Mutational analysis of a minibinder against a bacterial single-stranded DNA-binding protein

The target is a bacterial single-stranded DNA-binding protein, with the sequence: MNKWIGIGRLVSDAELQFTAGKGTAVAKFKIAIDDGYGEHKKTDFIPIILWGKSAENLSSYLTKGTQVAVSGKISTRSWDKQDGTKGYATEITADMYGGIKLLGGKKNKSSSPFDGGNFEEDINPVDDGDCPF

The starting design is a 77-residue minibinder, with the sequence: SSEAEMLAYLEGYPPHELAEMIRYHIDLAPVDLSDLRRRVAAVMASDLSDAEKRRRLAYIFLEMVERVNAAMDAAAQ

The predicted pose of the binder on its target:
């Protein structure tokens, strides 16, 4: 069994891409998941990949600070690095149907409590190396 | 092109992982994709190199996504 379920807040706006023509959509984003409490609180940053119509339909809501529940599958990619070693990235591929649930209710972009858009690069401390994508 | 980037991304998965991803999504799909399941099995049973298996599975994955999109659009009608 390979199933992952998590709740977290987007670190930055999702990146949306399409294949050429009427193409397939993919959204890529990371969520911050708090683990622990008080002074021992630790945040994990989990990369999420969402394919298809859900990516297109949800993209305007997948903004920095938005809280989501994610259902999907853990997968690991690998690639050859320039120094002769292998790089690895572990990602969650969300279910294409019902894999993302917005937990803050229906809100317009202007209702974000973090006034997103200006701090996204400073808040992303985890980098998975020279991933080809 | 963004299609080339998506294919390169999908080809980063080992063949067994990409086959498992395709089967996972087929099991959850609101449309019958058993033909794609058979194509995945044929690729995995073949004598093709890992690189060629990755490429063929990547195209099957994208076709799967497009067919799920079409089924979702039909259900929204």
């Amino acid at each position: 069994m390979n199933k992952w379920i998590g709740i977290g807040r987007l670190v930055s706006d999702a990146e949306l891409q399409f294949t050429a023509g009427k193409g397939t959509a993919v959204a890529k984003f990371k969520i911050a998941i708090d683990d622990g409490y008080g002074e021992h609180k630790k945040t994990d940053f989990i990369p999420i990949i969402l394919w298809g119509k859900s990516a297109e339909n949800l993209s305007s809501y997948l903004t920095k600070g938005t809280q989501v529940a994610v259902s999907g599958k853990i997968s690991t990619r690998s690639w050859d690095k320039q120094d002769g070693t292998k790089g690895y990235a572990t990602e969650i591929t969300a279910d294409m149907y019902g894999g993302i649930k917005l937990l803050g209710g229906k809100k317009n972009k202007s209702s974000s409590p973090f006034d997103g858009g200006n701090f996204e690069e400073d808040i992303n401390p985890v980098d998975d190396g020279d991933c080809p994508f | 092109s963004s299609e080339a980037e998506m294919l390169a991304y999908l080809e980063g998965y080992p063949p067994h992982e990409l086959a498992e991803m395709i089967r996972y999504h087929i099991d959850l799909a609101p449309v019958d994709l058993s033909d794609l399941r058979r194509r995945v099995a044929a690729v995995m049973a073949s004598d093709l190199s890992d690189a060629e298996k990755r490429r063929r599975l990547a195209y099957i994955f994208l076709e799967m996504v497009e067919r799920v999109n079409a089924a979702m659009d039909a259900a929204a009608q």

All structures and binding effects described here are computational predictions, not experimental measurements.

The first step introduces Glu17Trp/Leu28Pro/Asn69Val into the binder and, according to the structural model, decreases binding. In the second helix, Glu17 forms a salt bridge with target Lys73 and a hydrogen bond with target Ser75; tryptophan makes neither, resting instead against Ser75 and Thr93. Proline, which tends to distort helices, exchanges the contact of Leu28 with target Asp95 for one with Tyr97. In the fourth helix, valine loses the hydrogen bond from Asn69 to the backbone of target Lys53. No single mutation can be blamed, and the starting design remains the running best.

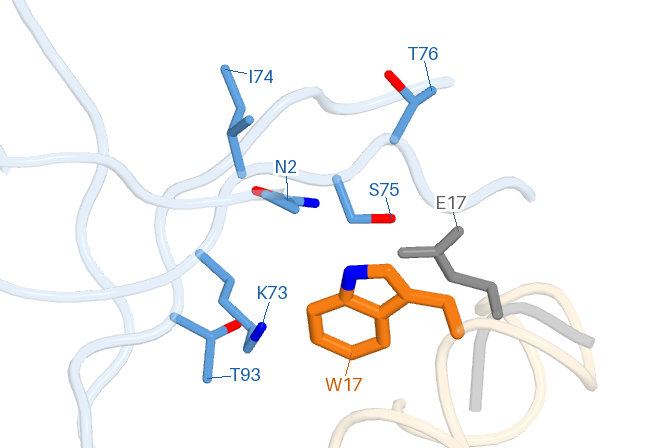
Glu17Trp near target Lys73, Ser75 and Thr93, with the old side chain in gray, the new one in orange and target residues in blue. Dashes in these pictures mark polar contacts in a single prediction; some don't hold up in repeat predictions, and the text doesn't count them.

The next step, Glu17Lys, likely means worse binding. The lysine has no stable contact with the target, and although binder Glu20 takes over the salt bridge to target Lys73, binder Tyr13 loses its hydrogen bond to target Glu91. A positive charge is plausibly unwelcome so near Lys73. The mutation is discarded.

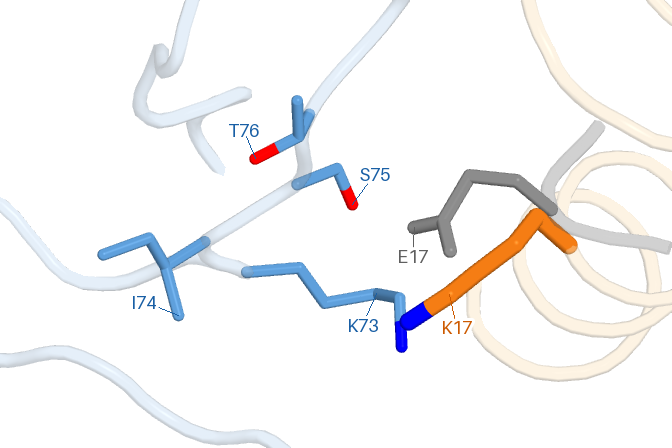
Glu17Lys beside target Lys73, Ser75 and Thr76.

Compared with the running best, Glu20Trp is predicted to reduce affinity sharply. Glu20, in the second helix, lies against target Lys73, whereas the tryptophan variant cannot be placed on the target with confidence. A bulky ring may fit poorly where a flexible acid sat beside a lysine, but without a reliable complex this is conjecture. Glu20 stays.

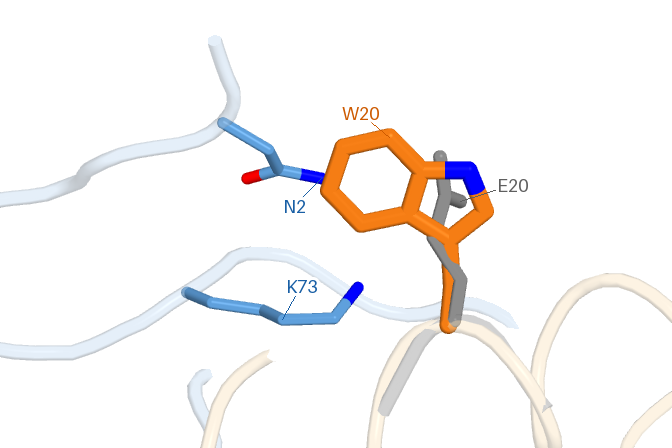
Glu20Trp with target Asn2 and Lys73.

In the structural model, Tyr9Phe/Leu28Phe/Asn69Ala weakens binding. Phenylalanine at position 9, in the first helix, retains the contacts with target Lys28, Trp51 and Arg77 and adds Ile49, but lacks the hydroxyl that bonds to Glu91. Binder Phe28 loses touch with target Asp95, and Ala69 only grazes target Lys53, with no bond to its backbone. The lost hydrogen bonds are a plausible cost, though the effects cannot be separated. All three mutations are dropped.

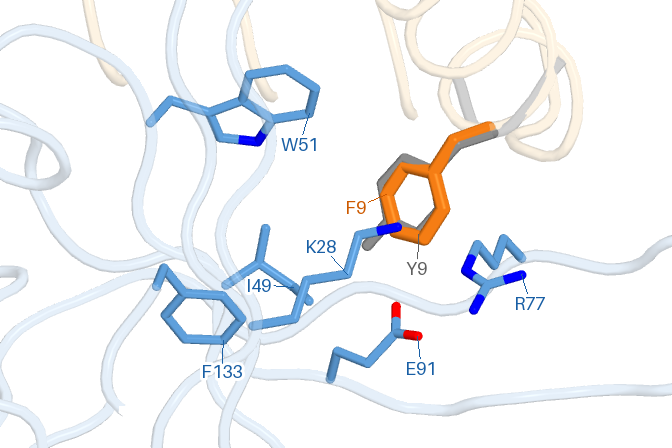
Tyr9Phe among target Lys28, Ile49, Trp51, Arg77 and Glu91.

For His25Gln, the likely result is better binding. His25, in the second helix, simply rests against target Met96. Glutamine keeps that contact and adds hydrogen bonds to the backbone of target Ala94 and Met96. Its flexible side chain ends in an amide that can both donate and accept, which appears to suit this exposed stretch of main chain. The variant becomes the running best.

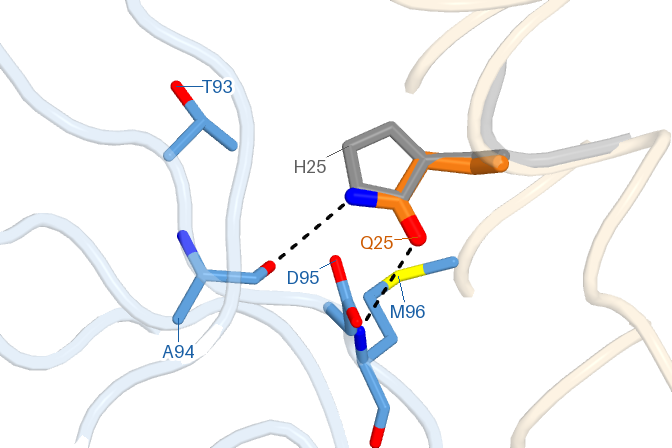
His25Gln alongside target Ala94, Asp95 and Met96.

Against this new running best, Gln25Asp is predicted to lower affinity greatly. Aspartate still touches target Met96, but loses the backbone hydrogen bonds and brings a negative charge close to target Asp95. Repulsion may disturb the wider interface, since the binder's Tyr13 also loses its bond to target Glu91 and its Glu17 the salt bridge to target Lys73. Gln25 is retained.

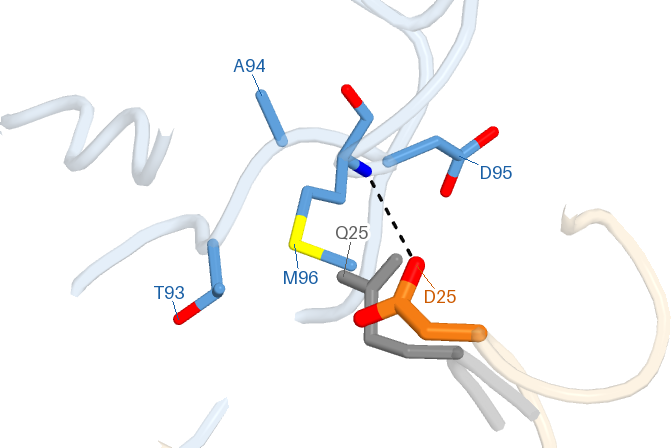
Gln25Asp next to target Ala94, Asp95 and Met96.

According to the model, Tyr24Gly decreases binding. Tyr24 projects from the second helix into a site formed by target Lys3, Gly72, Lys73 and Asp95, hydrogen bonding with Lys3, Asp95 and the Gly72 backbone. Glycine keeps none of this and may also loosen the helix. The site seems to favor a large ring with a polar tip, and the tyrosine is kept.

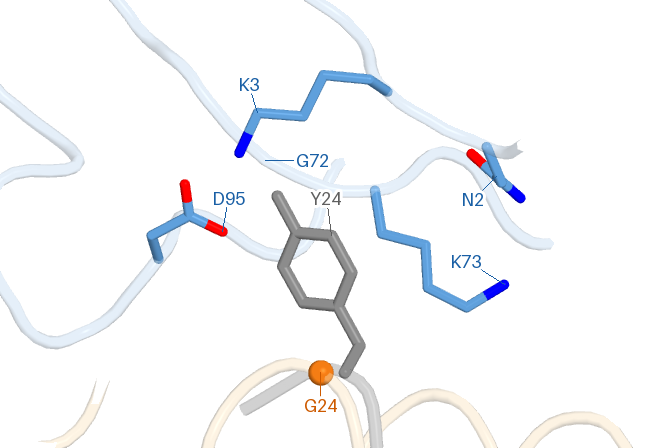
Tyr24Gly with target Lys3, Gly72, Lys73 and Asp95.

The outlook for Gln25Ala is likely worse binding. Alanine only brushes target Met96 and cannot replace the amide's bonds to the target backbone, while the binder's neighboring Tyr24 loses contact with target Lys3 and Gly72. The setback is smaller than with aspartate, consistent with a loss of bonds without added repulsion. The running best is unchanged.

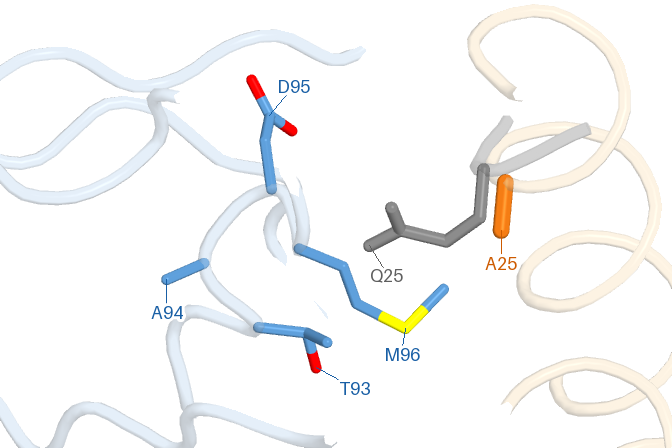
Gln25Ala opposite target Ala94 and Met96.

Relative to the running best, Phe61Asn is expected to cause a large loss of affinity. Phe61, in the fourth helix, meets target Trp51, as do binder Met6, Tyr9 and Leu10. No reliable bound arrangement emerges for the variant. A small polar amide is presumably a poor substitute in this hydrophobic cluster, and it is not adopted.

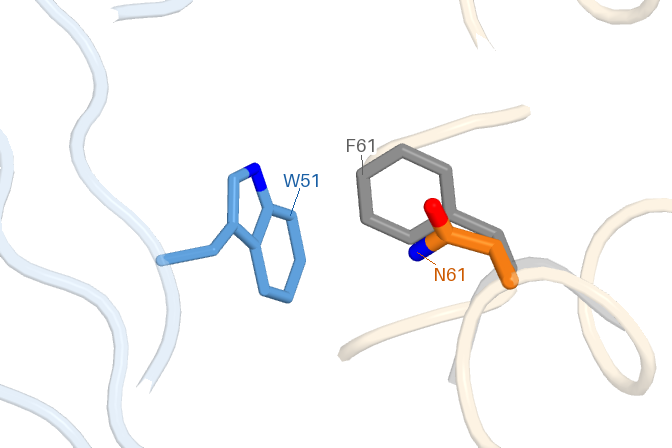
Phe61Asn near target Trp51, with the variant superimposed on the pose of the earlier design.

The structural model indicates that Phe61Met decreases binding severely. Methionine still reaches target Trp51, although binder Tyr9 and Met21 lose contact with target Ile49 and Lys73, respectively. These changes hardly explain so large an effect. Taken with the asparagine result, it suggests that the shape and rigidity of the aromatic ring matter in addition to its hydrophobicity. Phe61 remains.

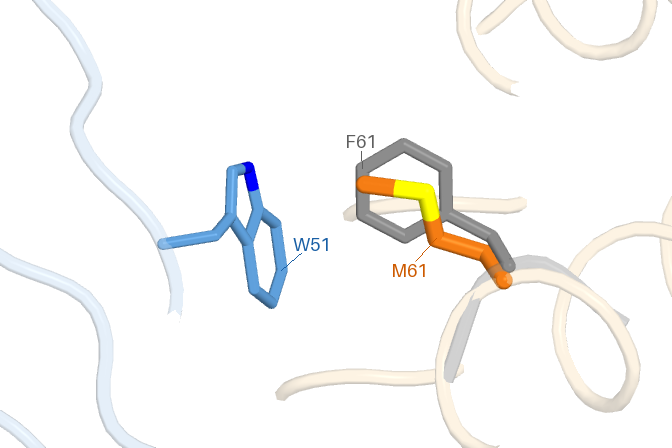
Phe61Met next to target Trp51.

Glu3Gln likely brings no change in binding. Near the start of the first helix, glutamine lies against target Thr19 just as glutamate does, so the charge appears to contribute little. The running best keeps Glu3.

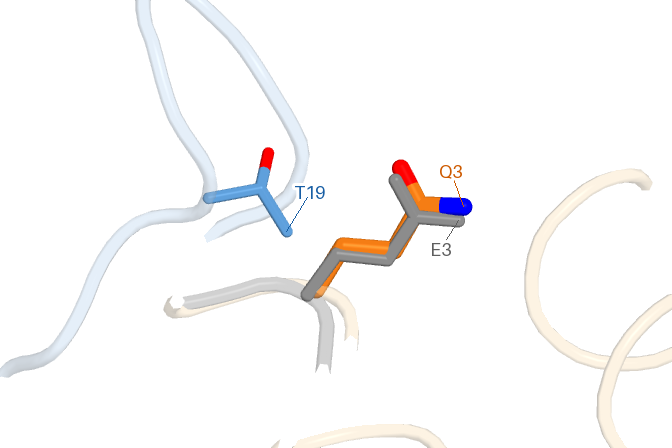
Glu3Gln beside target Thr19.

Compared with the running best, Gly12Ser is predicted to enhance affinity. At the end of the first helix, Gly12 forms a main-chain hydrogen bond with the backbone of target Ser78. Serine preserves it and adds contact with target Arg77. Elsewhere, binder Leu62 gains contact with target Thr24, while binder Tyr9 parts from target Lys28 and Ile49. A small side chain seems to add surface without obstructing the backbone pairing, and Ser12 is carried forward.

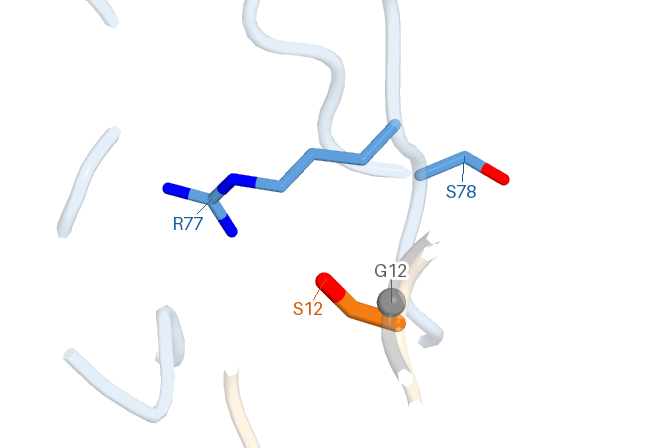
Gly12Ser with target Arg77 and Ser78.

The following step combines Met6Ile/Glu17Thr/Asn69Asp, which the model predicts will increase binding. In the binder's first helix, Ile6 holds on to target Thr19, Val26 and Trp51 but gives up methionine's reach to Gln17 and Phe18. Binder Thr17 only skims target Ser75 and Thr76, so the salt bridge from this position is evidently dispensable here. Binder Asp69 keeps the contacts with target Gly52 and Lys53, including the backbone hydrogen bond, and its charge may complement the lysine. Binder Glu66 also shifts from target Thr24 to Lys22. The contacts do not clearly explain the gain, and no one mutation can be credited. All three enter the running best.

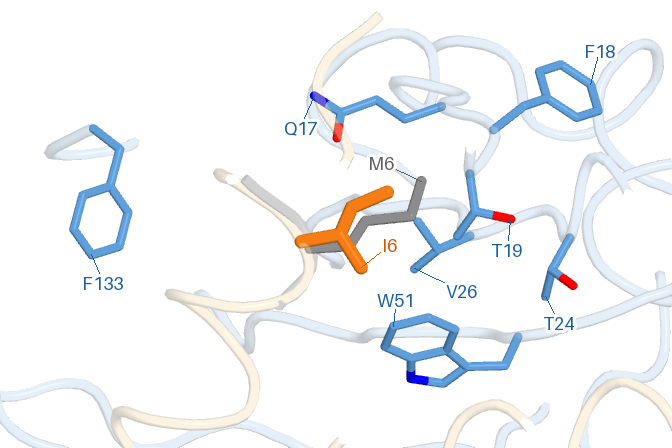
Met6Ile among target Gln17, Phe18, Thr19, Val26 and Trp51.

With Asp69Tyr, worse binding is likely. The ring still lies against target Gly52 and Lys53, but both the negative charge and the hydrogen bond to the Lys53 backbone are gone, and a restored bond between binder Glu66 and target Thr24 does not compensate. The valine and alanine variants also lack the backbone bond, which suggests that a short polar group able to make it is preferred. Asp69 is kept.

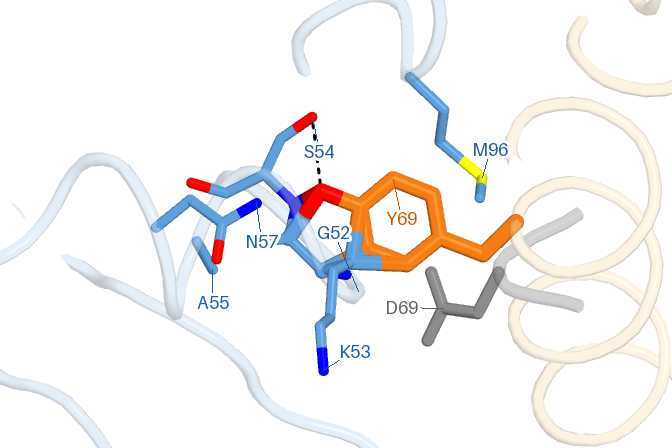
Asp69Tyr near target Gly52, Lys53 and Ser54.

Glu66Asp is predicted to preserve the affinity of the running best. The shorter acid, in the fourth helix, stays against target Lys22 and adds a hydrogen bond to target Thr24. That bond is also lost in the favorable triple mutant, so it probably counts for little. The mutation is not carried forward.

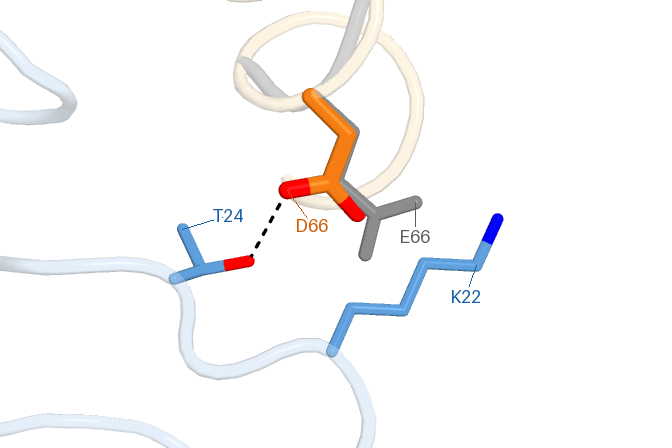
Glu66Asp with target Lys22 and Thr24.

According to the structural model, Ser1Ala leaves binding essentially unaffected. The binder's N-terminal serine has no persistent contact, whereas alanine touches target Gln17 and forms main-chain hydrogen bonds with target Phe18 and Ala20. Binder Ile6 meanwhile loses contact with target Val26. Interactions at a mobile chain end may be too transient to help, and Ser1 stays.

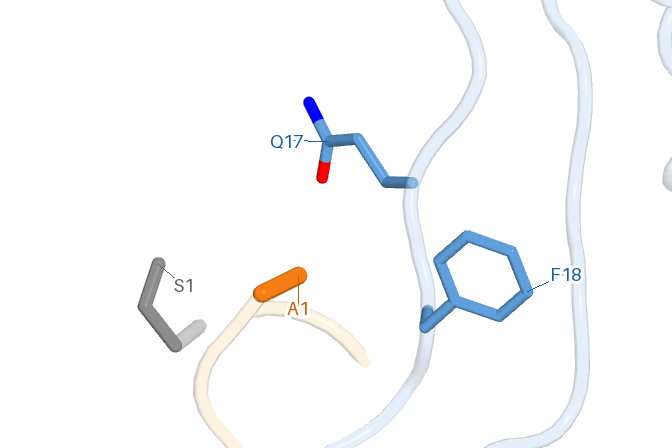
Ser1Ala beside target Gln17 and Phe18.

The likely consequence of Tyr13Leu is worse binding. From the loop after the first helix, Tyr13 lies along target Ser75, Thr76 and Arg77 and hydrogen bonds to target Glu91. Leucine retains only the Arg77 contact, and the adjacent binder Ser12 loses both its contact with Arg77 and its backbone bond to target Ser78. The tyrosine therefore seems to hold this whole segment against the target strand, and it is retained.

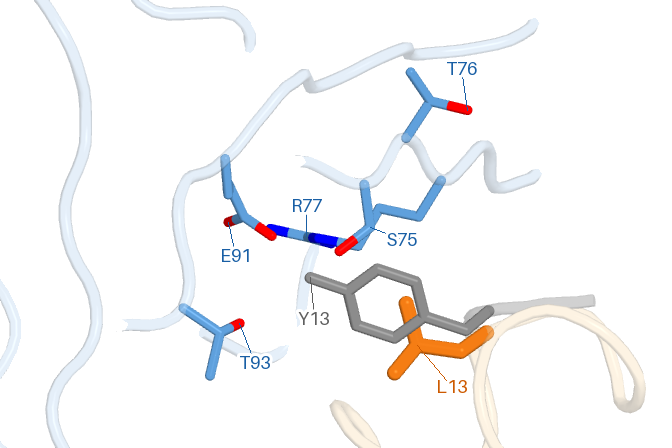
Tyr13Leu with target Ser75, Thr76, Arg77 and Glu91.

Set against the running best, Gln25Ser is predicted to reduce affinity. Serine makes only marginal contact with target Met96 and none of glutamine's bonds to the Ala94 and Met96 backbone. Although polar, it is apparently too short to bridge the gap. The mutation is not kept.

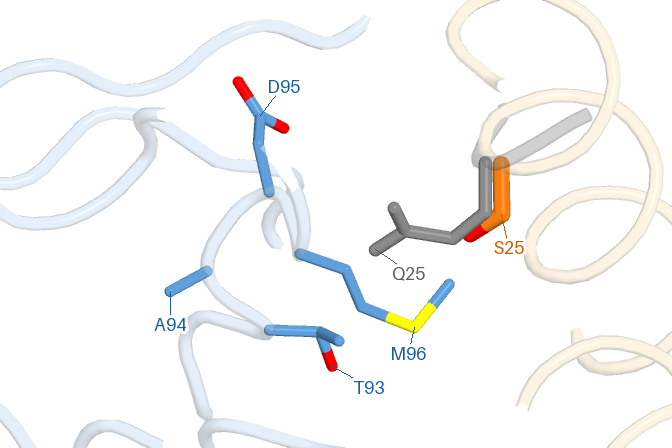
Gln25Ser facing target Ala94 and Met96.

The best design overall thus carries Met6Ile/Gly12Ser/Glu17Thr/His25Gln/Asn69Asp. It is predicted to bind far better than the starting design, through a confidently modelled interface, and has the sequence: SSEAEILAYLESYPPHTLAEMIRYQIDLAPVDLSDLRRRVAAVMASDLSDAEKRRRLAYIFLEMVERVDAAMDAAAQ

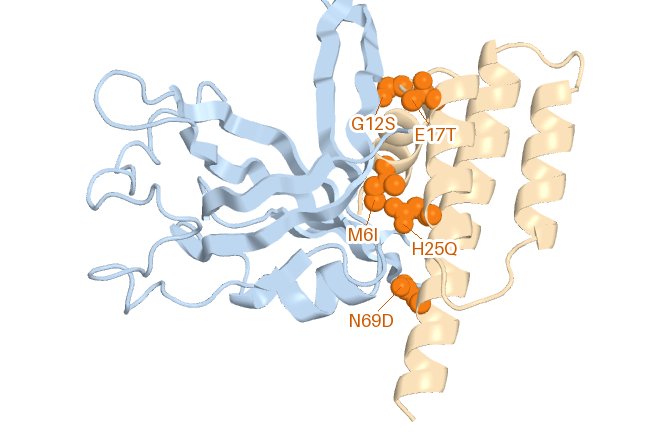
The final complex, with the target in pale blue, the binder in pale orange and side chains that differ from the starting design as orange spheres.

Taken together, the predictions favor a hydrophobic cluster around target Trp51, formed by binder Ile6, Tyr9, Leu10, Phe61, Leu62 and Val65, with phenylalanine strongly preferred at position 61 over methionine or asparagine. Around this cluster they favor polar groups of the proper reach: Gln25 for the backbone of target Ala94 and Met96, Tyr24 for the site between target Lys3 and Asp95, and Tyr13 for target Glu91, which binder Tyr9 also engages. A small serine at position 12 suits target Arg77 and Ser78, and a short hydrogen-bonding residue at position 69, aspartate or asparagine, suits the backbone of target Lys53.

The predictions disfavor like charges, whether an acid at binder position 25 near target Asp95 or a lysine at position 17 near target Lys73. They also argue against tryptophan at position 20, tyrosine at position 69 and shorter side chains at positions 13, 24 and 25. Binder positions 1, 3 and 66 tolerate conservative changes, and added hydrogen bonds at positions 1 and 66 bring no predicted benefit.